How does a binder hold on to a surface that offers so few charged or polar side chains? The target is a rhodanese domain-containing protein from Actinomycetes, and the site is an alanine-rich helix flanked by loops full of glycine and proline. Most of what is available is nonpolar surface and backbone, with arginine at the edge.

The target sequence is MPDIASVVAQARAGIVRVTADELAARLAAGAWVIDIRPVDRREAAGHIPGAVVVDRLVLEWRLDPTSAHRMRPGPALTDEVYVVCNEGYSSSLAARDLSALGFTRAGDLIDGFDGWRGAGLPVVAEPTRYVR

The starting binder, a nanobody (VHH), is QVQLVESGGGLVQAGDSLTLSCAASGRTSNIIVVGWFRQHPGKEREFVASIFWSDNSTYYADSVKGRFTISRDDVKNMVYLQMNSLKPEDTAVYYCAALAPIDDDDEYGPKQYWGQGTQVTVSS

Residues are numbered sequentially along each chain, with no antibody numbering scheme. All structures and binding effects here are evaluated by computer, and none is measured. Each mutant is compared with the parent, meaning the best design so far.

At the outset, the binder's Val33, Phe37, Phe47 and Leu99 cover the target's helix, while its Phe52 sits between that helix and nearby loops. The binder's CDR3 reaches from the helix end across to the target's Pro73 and Arg129.

Is predicted binding preserved, improved or reduced following S57I? It is sharply reduced. The binder's Ser57, in CDR2, only grazes the target's Pro122, and with isoleucine there the complex cannot be modelled reliably. A larger, branched side chain may suit this loop poorly, but the contacts do not reveal the cause. Ser57 stays.

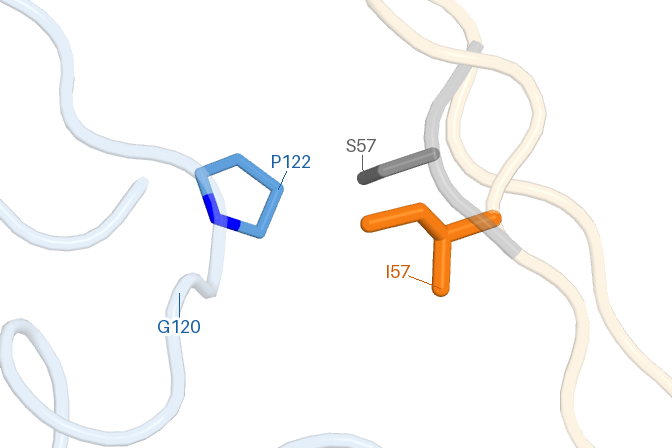
S57I beside the target's Gly120 and Pro122, with the old side chain gray, the new one orange and target residues blue, as in all the close-ups. Here and below, any dashes link polar atoms that lie close in one sampled model; the discussion ignores those that don't recur across predictions.

Is the target expected to be bound less tightly after E107W? No, about equally tightly. The binder's Glu107, in CDR3, just brushes the target's Arg72 and Pro73, whereas tryptophan rests against Pro73. Aromatic rings often pair well with proline, but this pairing brings no clear advantage, and the parent is unchanged.

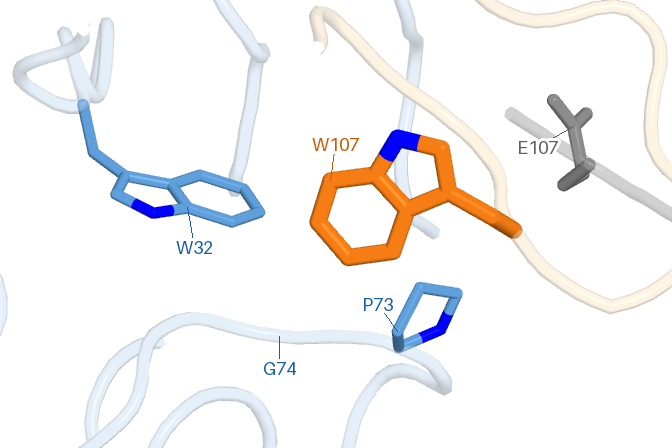
E107W near the target's Trp32, Pro73 and Gly74, with the old binder laid onto the new pose.

How does I102V compare with the parent in predicted binding? It probably matches it. Ile102 in the binder's CDR3 leans on the target's Pro73, and valine, one carbon shorter, keeps no lasting contact. That touch on Pro73 therefore seems to contribute little. The edit is not adopted.

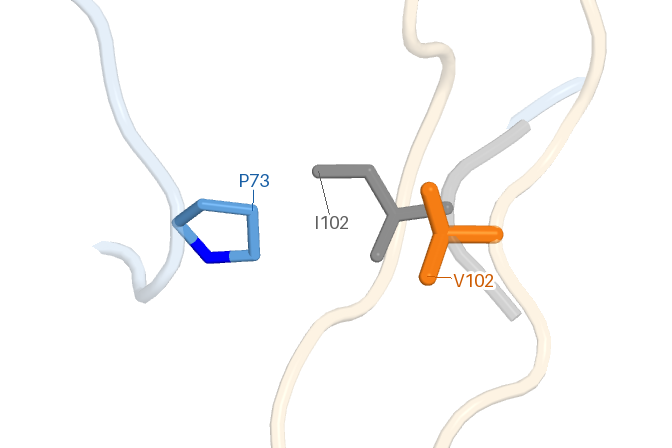
I102V beside the target's Pro73.

Do E107I and Y108F together preserve, improve or reduce predicted binding? They reduce it. In the parent's CDR3, Glu107 lies loosely by the target's Arg72 and Pro73, and Tyr108 uses its backbone to hydrogen-bond with the target's Arg129. The mutant gives up a charge and a hydroxyl and has no dependable docking arrangement. Phenylalanine retains the same backbone groups, so the loss is not simply the removal of that bond's partner. Either edit could be responsible, and both are dropped.

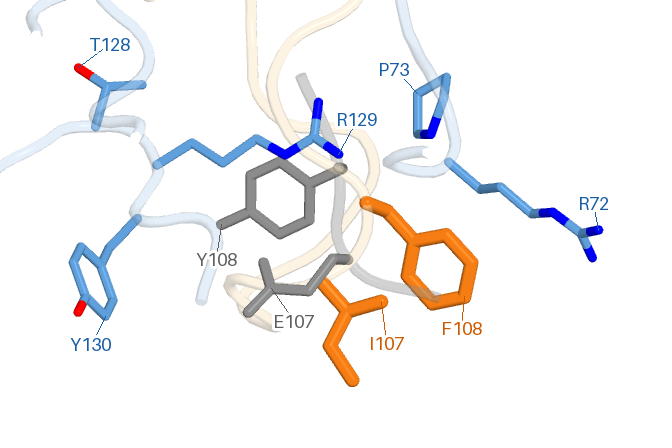
E107I and Y108F with the target's Arg72, Pro73, Thr128, Arg129 and Tyr130.

Will the target be held less tightly after F52W, according to the prediction? No, much more tightly. In the binder's CDR2, tryptophan meets the same target residues as phenylalanine: Ala24, Leu27, Pro49, Trp116 and Pro122. Its broader ring system plausibly fills this nonpolar hollow more completely. Elsewhere, the binder's framework residue Trp114 gains contact with the target's Ala29. This mutant becomes the parent.

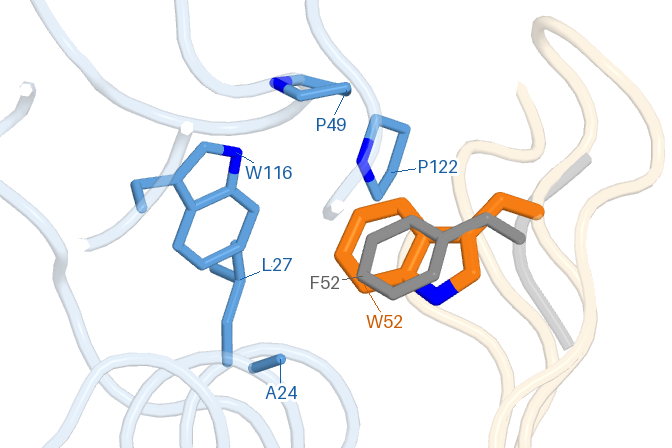
F52W among the target's Ala24, Leu27, Pro49, Trp116 and Pro122.

How is Q112S expected to fare against the parent? It probably outperforms it. In the parent, Gln112 of CDR3 hydrogen-bonds to the backbone of the target's Ala28 and Gly30, where the helix runs into a loop, and presses against Ala29 and Gly30. Serine keeps the hydrogen bonds without that packing. A short side chain may fit more comfortably here, with less flexibility to give up on binding. Ser112 is carried forward.

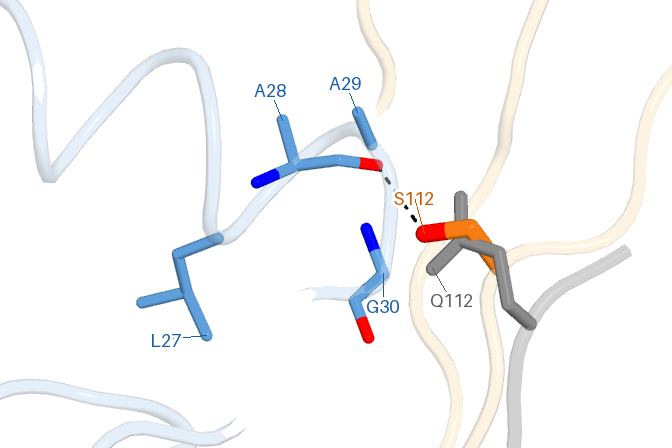
Q112S beside the target's Leu27, Ala28, Ala29 and Gly30.

Is modelled binding preserved, improved or reduced following S112Y? It is greatly reduced. Tyrosine bonds to the backbone of the target's Leu27 and Gly30, in place of Ala28 and Gly30, and lies against Gly30. The whole binder also shifts. Its Phe47 moves from the target's Ala25 to Ala29, its Trp52 picks up Ala28, and its Tyr59 picks up Ala25. Meanwhile the binder's Ile32 loses the target's Gly50, and its Phe37 loses Ala28. The ring appears too bulky for the original fit, so serine remains.

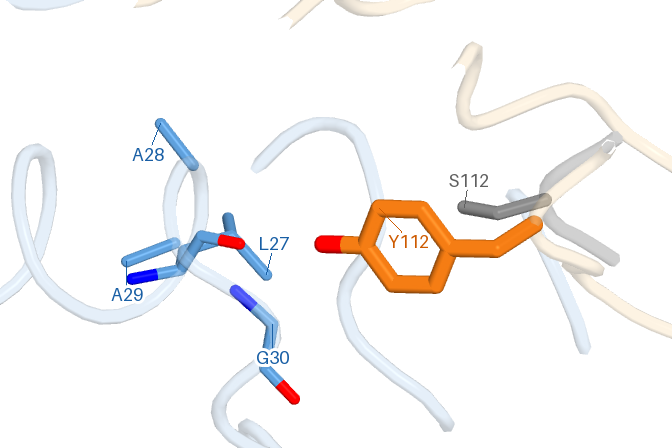
S112Y by the target's Leu27, Ala28, Ala29 and Gly30, with the old binder laid onto the new pose.

Is a looser hold on the target predicted after S112N? No, the hold is about the same. Asparagine keeps the hydrogen bond to the backbone of the target's Ala28, loses the one to Gly30, and adds packing against Ala29 and Gly30. These changes may roughly cancel, and the compact amide seems to fit. The parent keeps Ser112.

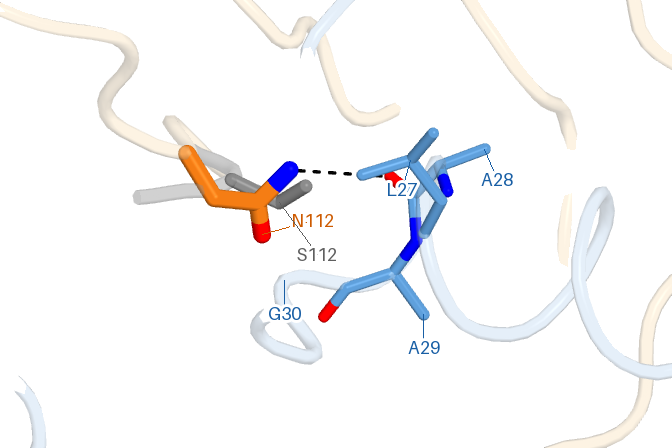
S112N next to the target's Leu27, Ala28, Ala29 and Gly30.

How does the mutant with S57T and A97G measure up in predicted binding? It probably underperforms the parent. At binder position 57, a faint touch on the target's Pro122 becomes an equally faint one on Gly120. At the base of CDR3, Ala97 skims the target's Ala28, while glycine makes no persistent contact. The binder's Ser112 also loses its hydrogen bond to Ala28. Glycine could loosen the loop, or threonine, branched like isoleucine, could be awkward at 57. The effects cannot be separated, and neither edit is kept.

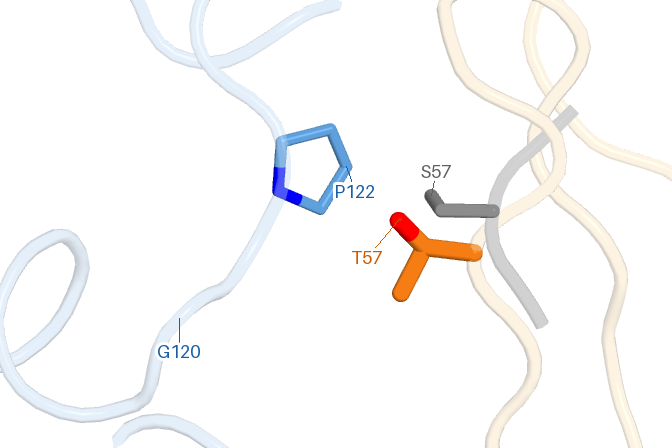
S57T near the target's Gly120 and Pro122.

Does S112T preserve, improve or reduce computed binding? It preserves it. Threonine offers a hydroxyl just as serine does, and maintains the hydrogen bonds to the backbone of the target's Ala28 and Gly30. It also touches Ala29. There is apparently room for the extra methyl group but little reward for it, so the parent stands.

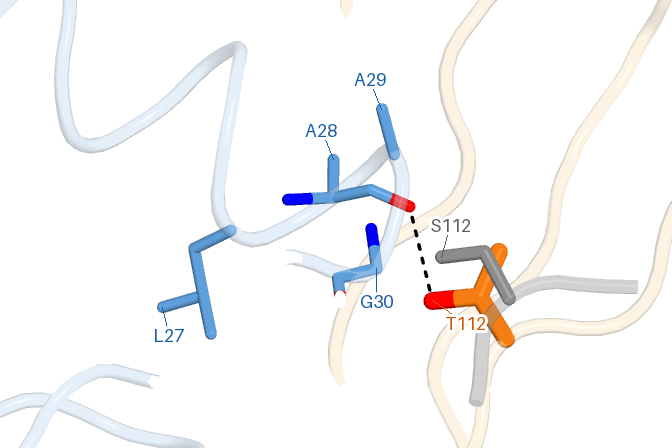
S112T alongside the target's Leu27, Ala28, Ala29 and Gly30.

Should the target be bound less tightly after G109E? No, the prediction is about equally tightly. Gly109 in the binder's CDR3 has no regular partner, whereas glutamate lies against the target's Trp32 and Pro73. The binder's Glu107 now packs against the target's Arg129 and forms a salt bridge with it, and the binder's Tyr59 reaches the target's Gly120. The contacts do not explain why so much brings no gain, although placing a charge beside nonpolar rings may carry a cost. Gly109 is retained.

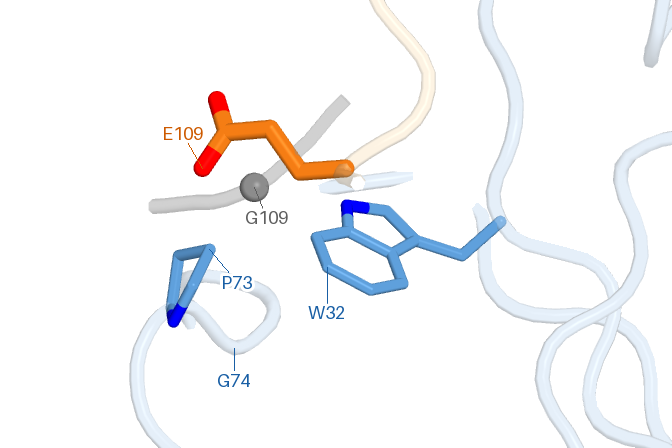
G109E with the target's Trp32, Pro73 and Gly74.

Where does P110M stand relative to the parent? Its predicted binding is about level. In this parent, Pro110 of CDR3 is only just within reach of the target's Arg129, and methionine settles against Thr128 instead. The flexible side chain seems to be accommodated at this edge of the site without adding much. Proline stays.

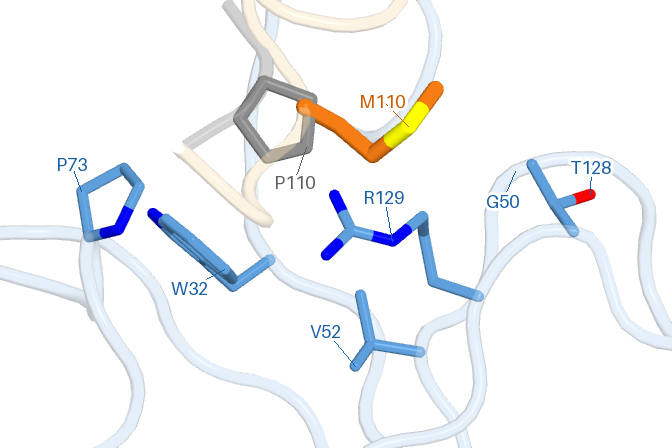
P110M amid the target's Trp32, Gly50, Val52, Pro73, Thr128 and Arg129.

Is predicted binding preserved, improved or reduced following I32V and S112A? It is improved. In the binder's CDR1, the smaller Val32 still covers the target's Pro49 and Gly50. Ala112 gives up serine's hydrogen bonds and simply rests on the target's Ala29, so those bonds are apparently dispensable in this setting. Farther away, the binder's Tyr108 gains a hydrogen bond to the backbone of the target's Gly50, its Glu107 meets Arg129, and its Tyr59 meets Gly120. Trimming the side chains may let the surfaces settle together, though neither edit can be credited alone. Both pass into the new parent.

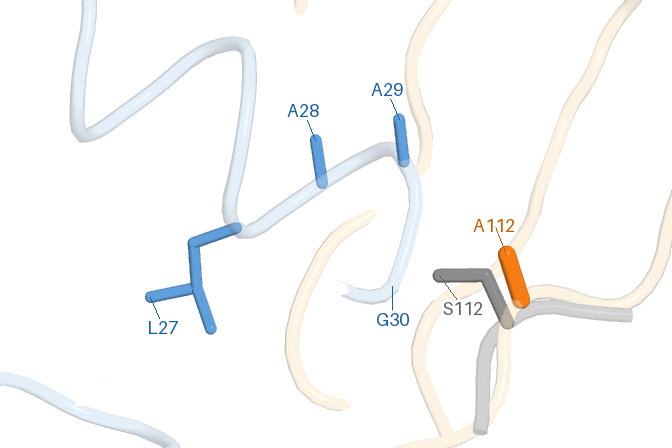
S112A beside the target's Leu27, Ala28, Ala29 and Gly30.

Is the target predicted to be bound less tightly after W52I and Y108D? Yes, far less tightly. In the parent, Trp52 fills the hollow around the target's Leu27 and Trp116. The binder's Tyr108 spreads over the target's Gly50, Val52, Thr128 and Arg129, with hydrogen bonds to Gly50 and Arg129. Isoleucine and aspartate cannot offer the same broad, flat surfaces, and no trustworthy model of the complex emerges. Losing the rings is a likely cause, but their shares are unknown. Both aromatic residues stay.

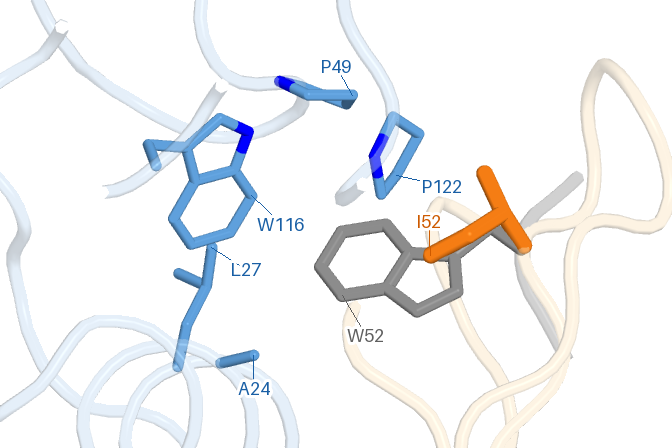
W52I among the target's Ala24, Leu27, Pro49, Trp116 and Pro122, with the mutant laid onto the earlier design's pose.

How is P110W expected to perform against the parent? It probably falls short. The binder's Pro110 now lies against the target's Trp32, whereas tryptophan contacts Thr128 and Arg129. The binder also loses its Tyr108 hydrogen bond to the target's Gly50, its Glu107 contact with Arg129, and its Tyr59 contact with Gly120. Since methionine is tolerated in an earlier parent, the trouble may be the large, stiff ring more than the absence of proline. The edit is set aside.

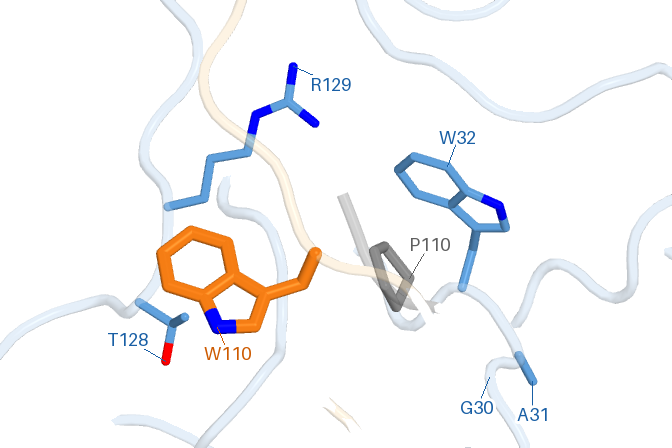
P110W near the target's Gly30, Ala31, Trp32, Thr128 and Arg129.

Does A112K preserve, improve or reduce modelled binding? It reduces it steeply. Where alanine only touches the target's Ala29, lysine contacts Ala29 and Gly30 and hydrogen-bonds to the Ala29 backbone. Yet the binder's Tyr108 loses its bond to the target's Gly50, while its Glu107 and Tyr59 come away from Arg129 and Gly120. A long, charged side chain probably disturbs the wider fit at a cost that local contacts cannot repay. Ala112 stays.

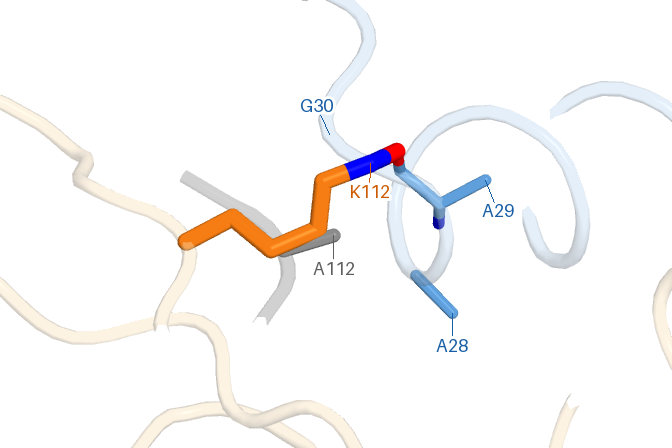
A112K by the target's Ala28, Ala29 and Gly30.

Which design comes out best overall? It is the one carrying I32V, F52W and S112A, the last of these replacing the original Gln112 by way of serine. Its interface is modelled with confidence, and its predicted binding is far better than that of the starting nanobody.

Its sequence is QVQLVESGGGLVQAGDSLTLSCAASGRTSNIVVVGWFRQHPGKEREFVASIWWSDNSTYYADSVKGRFTISRDDVKNMVYLQMNSLKPEDTAVYYCAALAPIDDDDEYGPKAYWGQGTQVTVSS

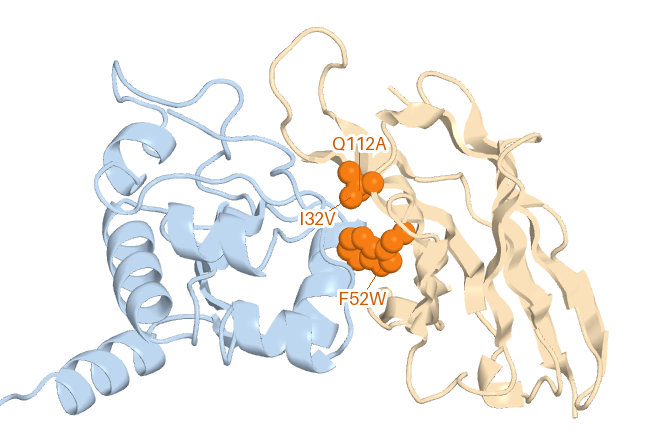
The whole final complex, with the target pale blue, the binder pale orange and the side chains that differ from the start shown as orange spheres.

What does this target want from a binder? The predictions favor a large aromatic side chain at binder position 52, with tryptophan the best tested, in the hollow formed by the target's Ala24, Leu27, Pro49, Trp116 and Pro122. They also favor a small residue at binder position 112, against the end of the helix. Serine, threonine and asparagine do about equally well there, and alanine paired with Val32 does best.

In the favored model, the binder's Val33, Phe37, Phe47, Leu99 and Trp114 provide nonpolar cover for the helix, and its Tyr59 lies along the target's Gly120 to Pro122, though none of these is tested by an edit. The binder's Tyr108 spans the target's Gly50 and Arg129 and looks worth keeping, with the caveat that it is only ever changed alongside another residue.

The predictions argue against tyrosine or lysine at binder position 112, isoleucine at 57 and tryptophan at 110. Extra contacts around the target's Pro73 bring no clear benefit. On this surface they favor filling the hollow and keeping the helix end uncrowded over simply adding contacts.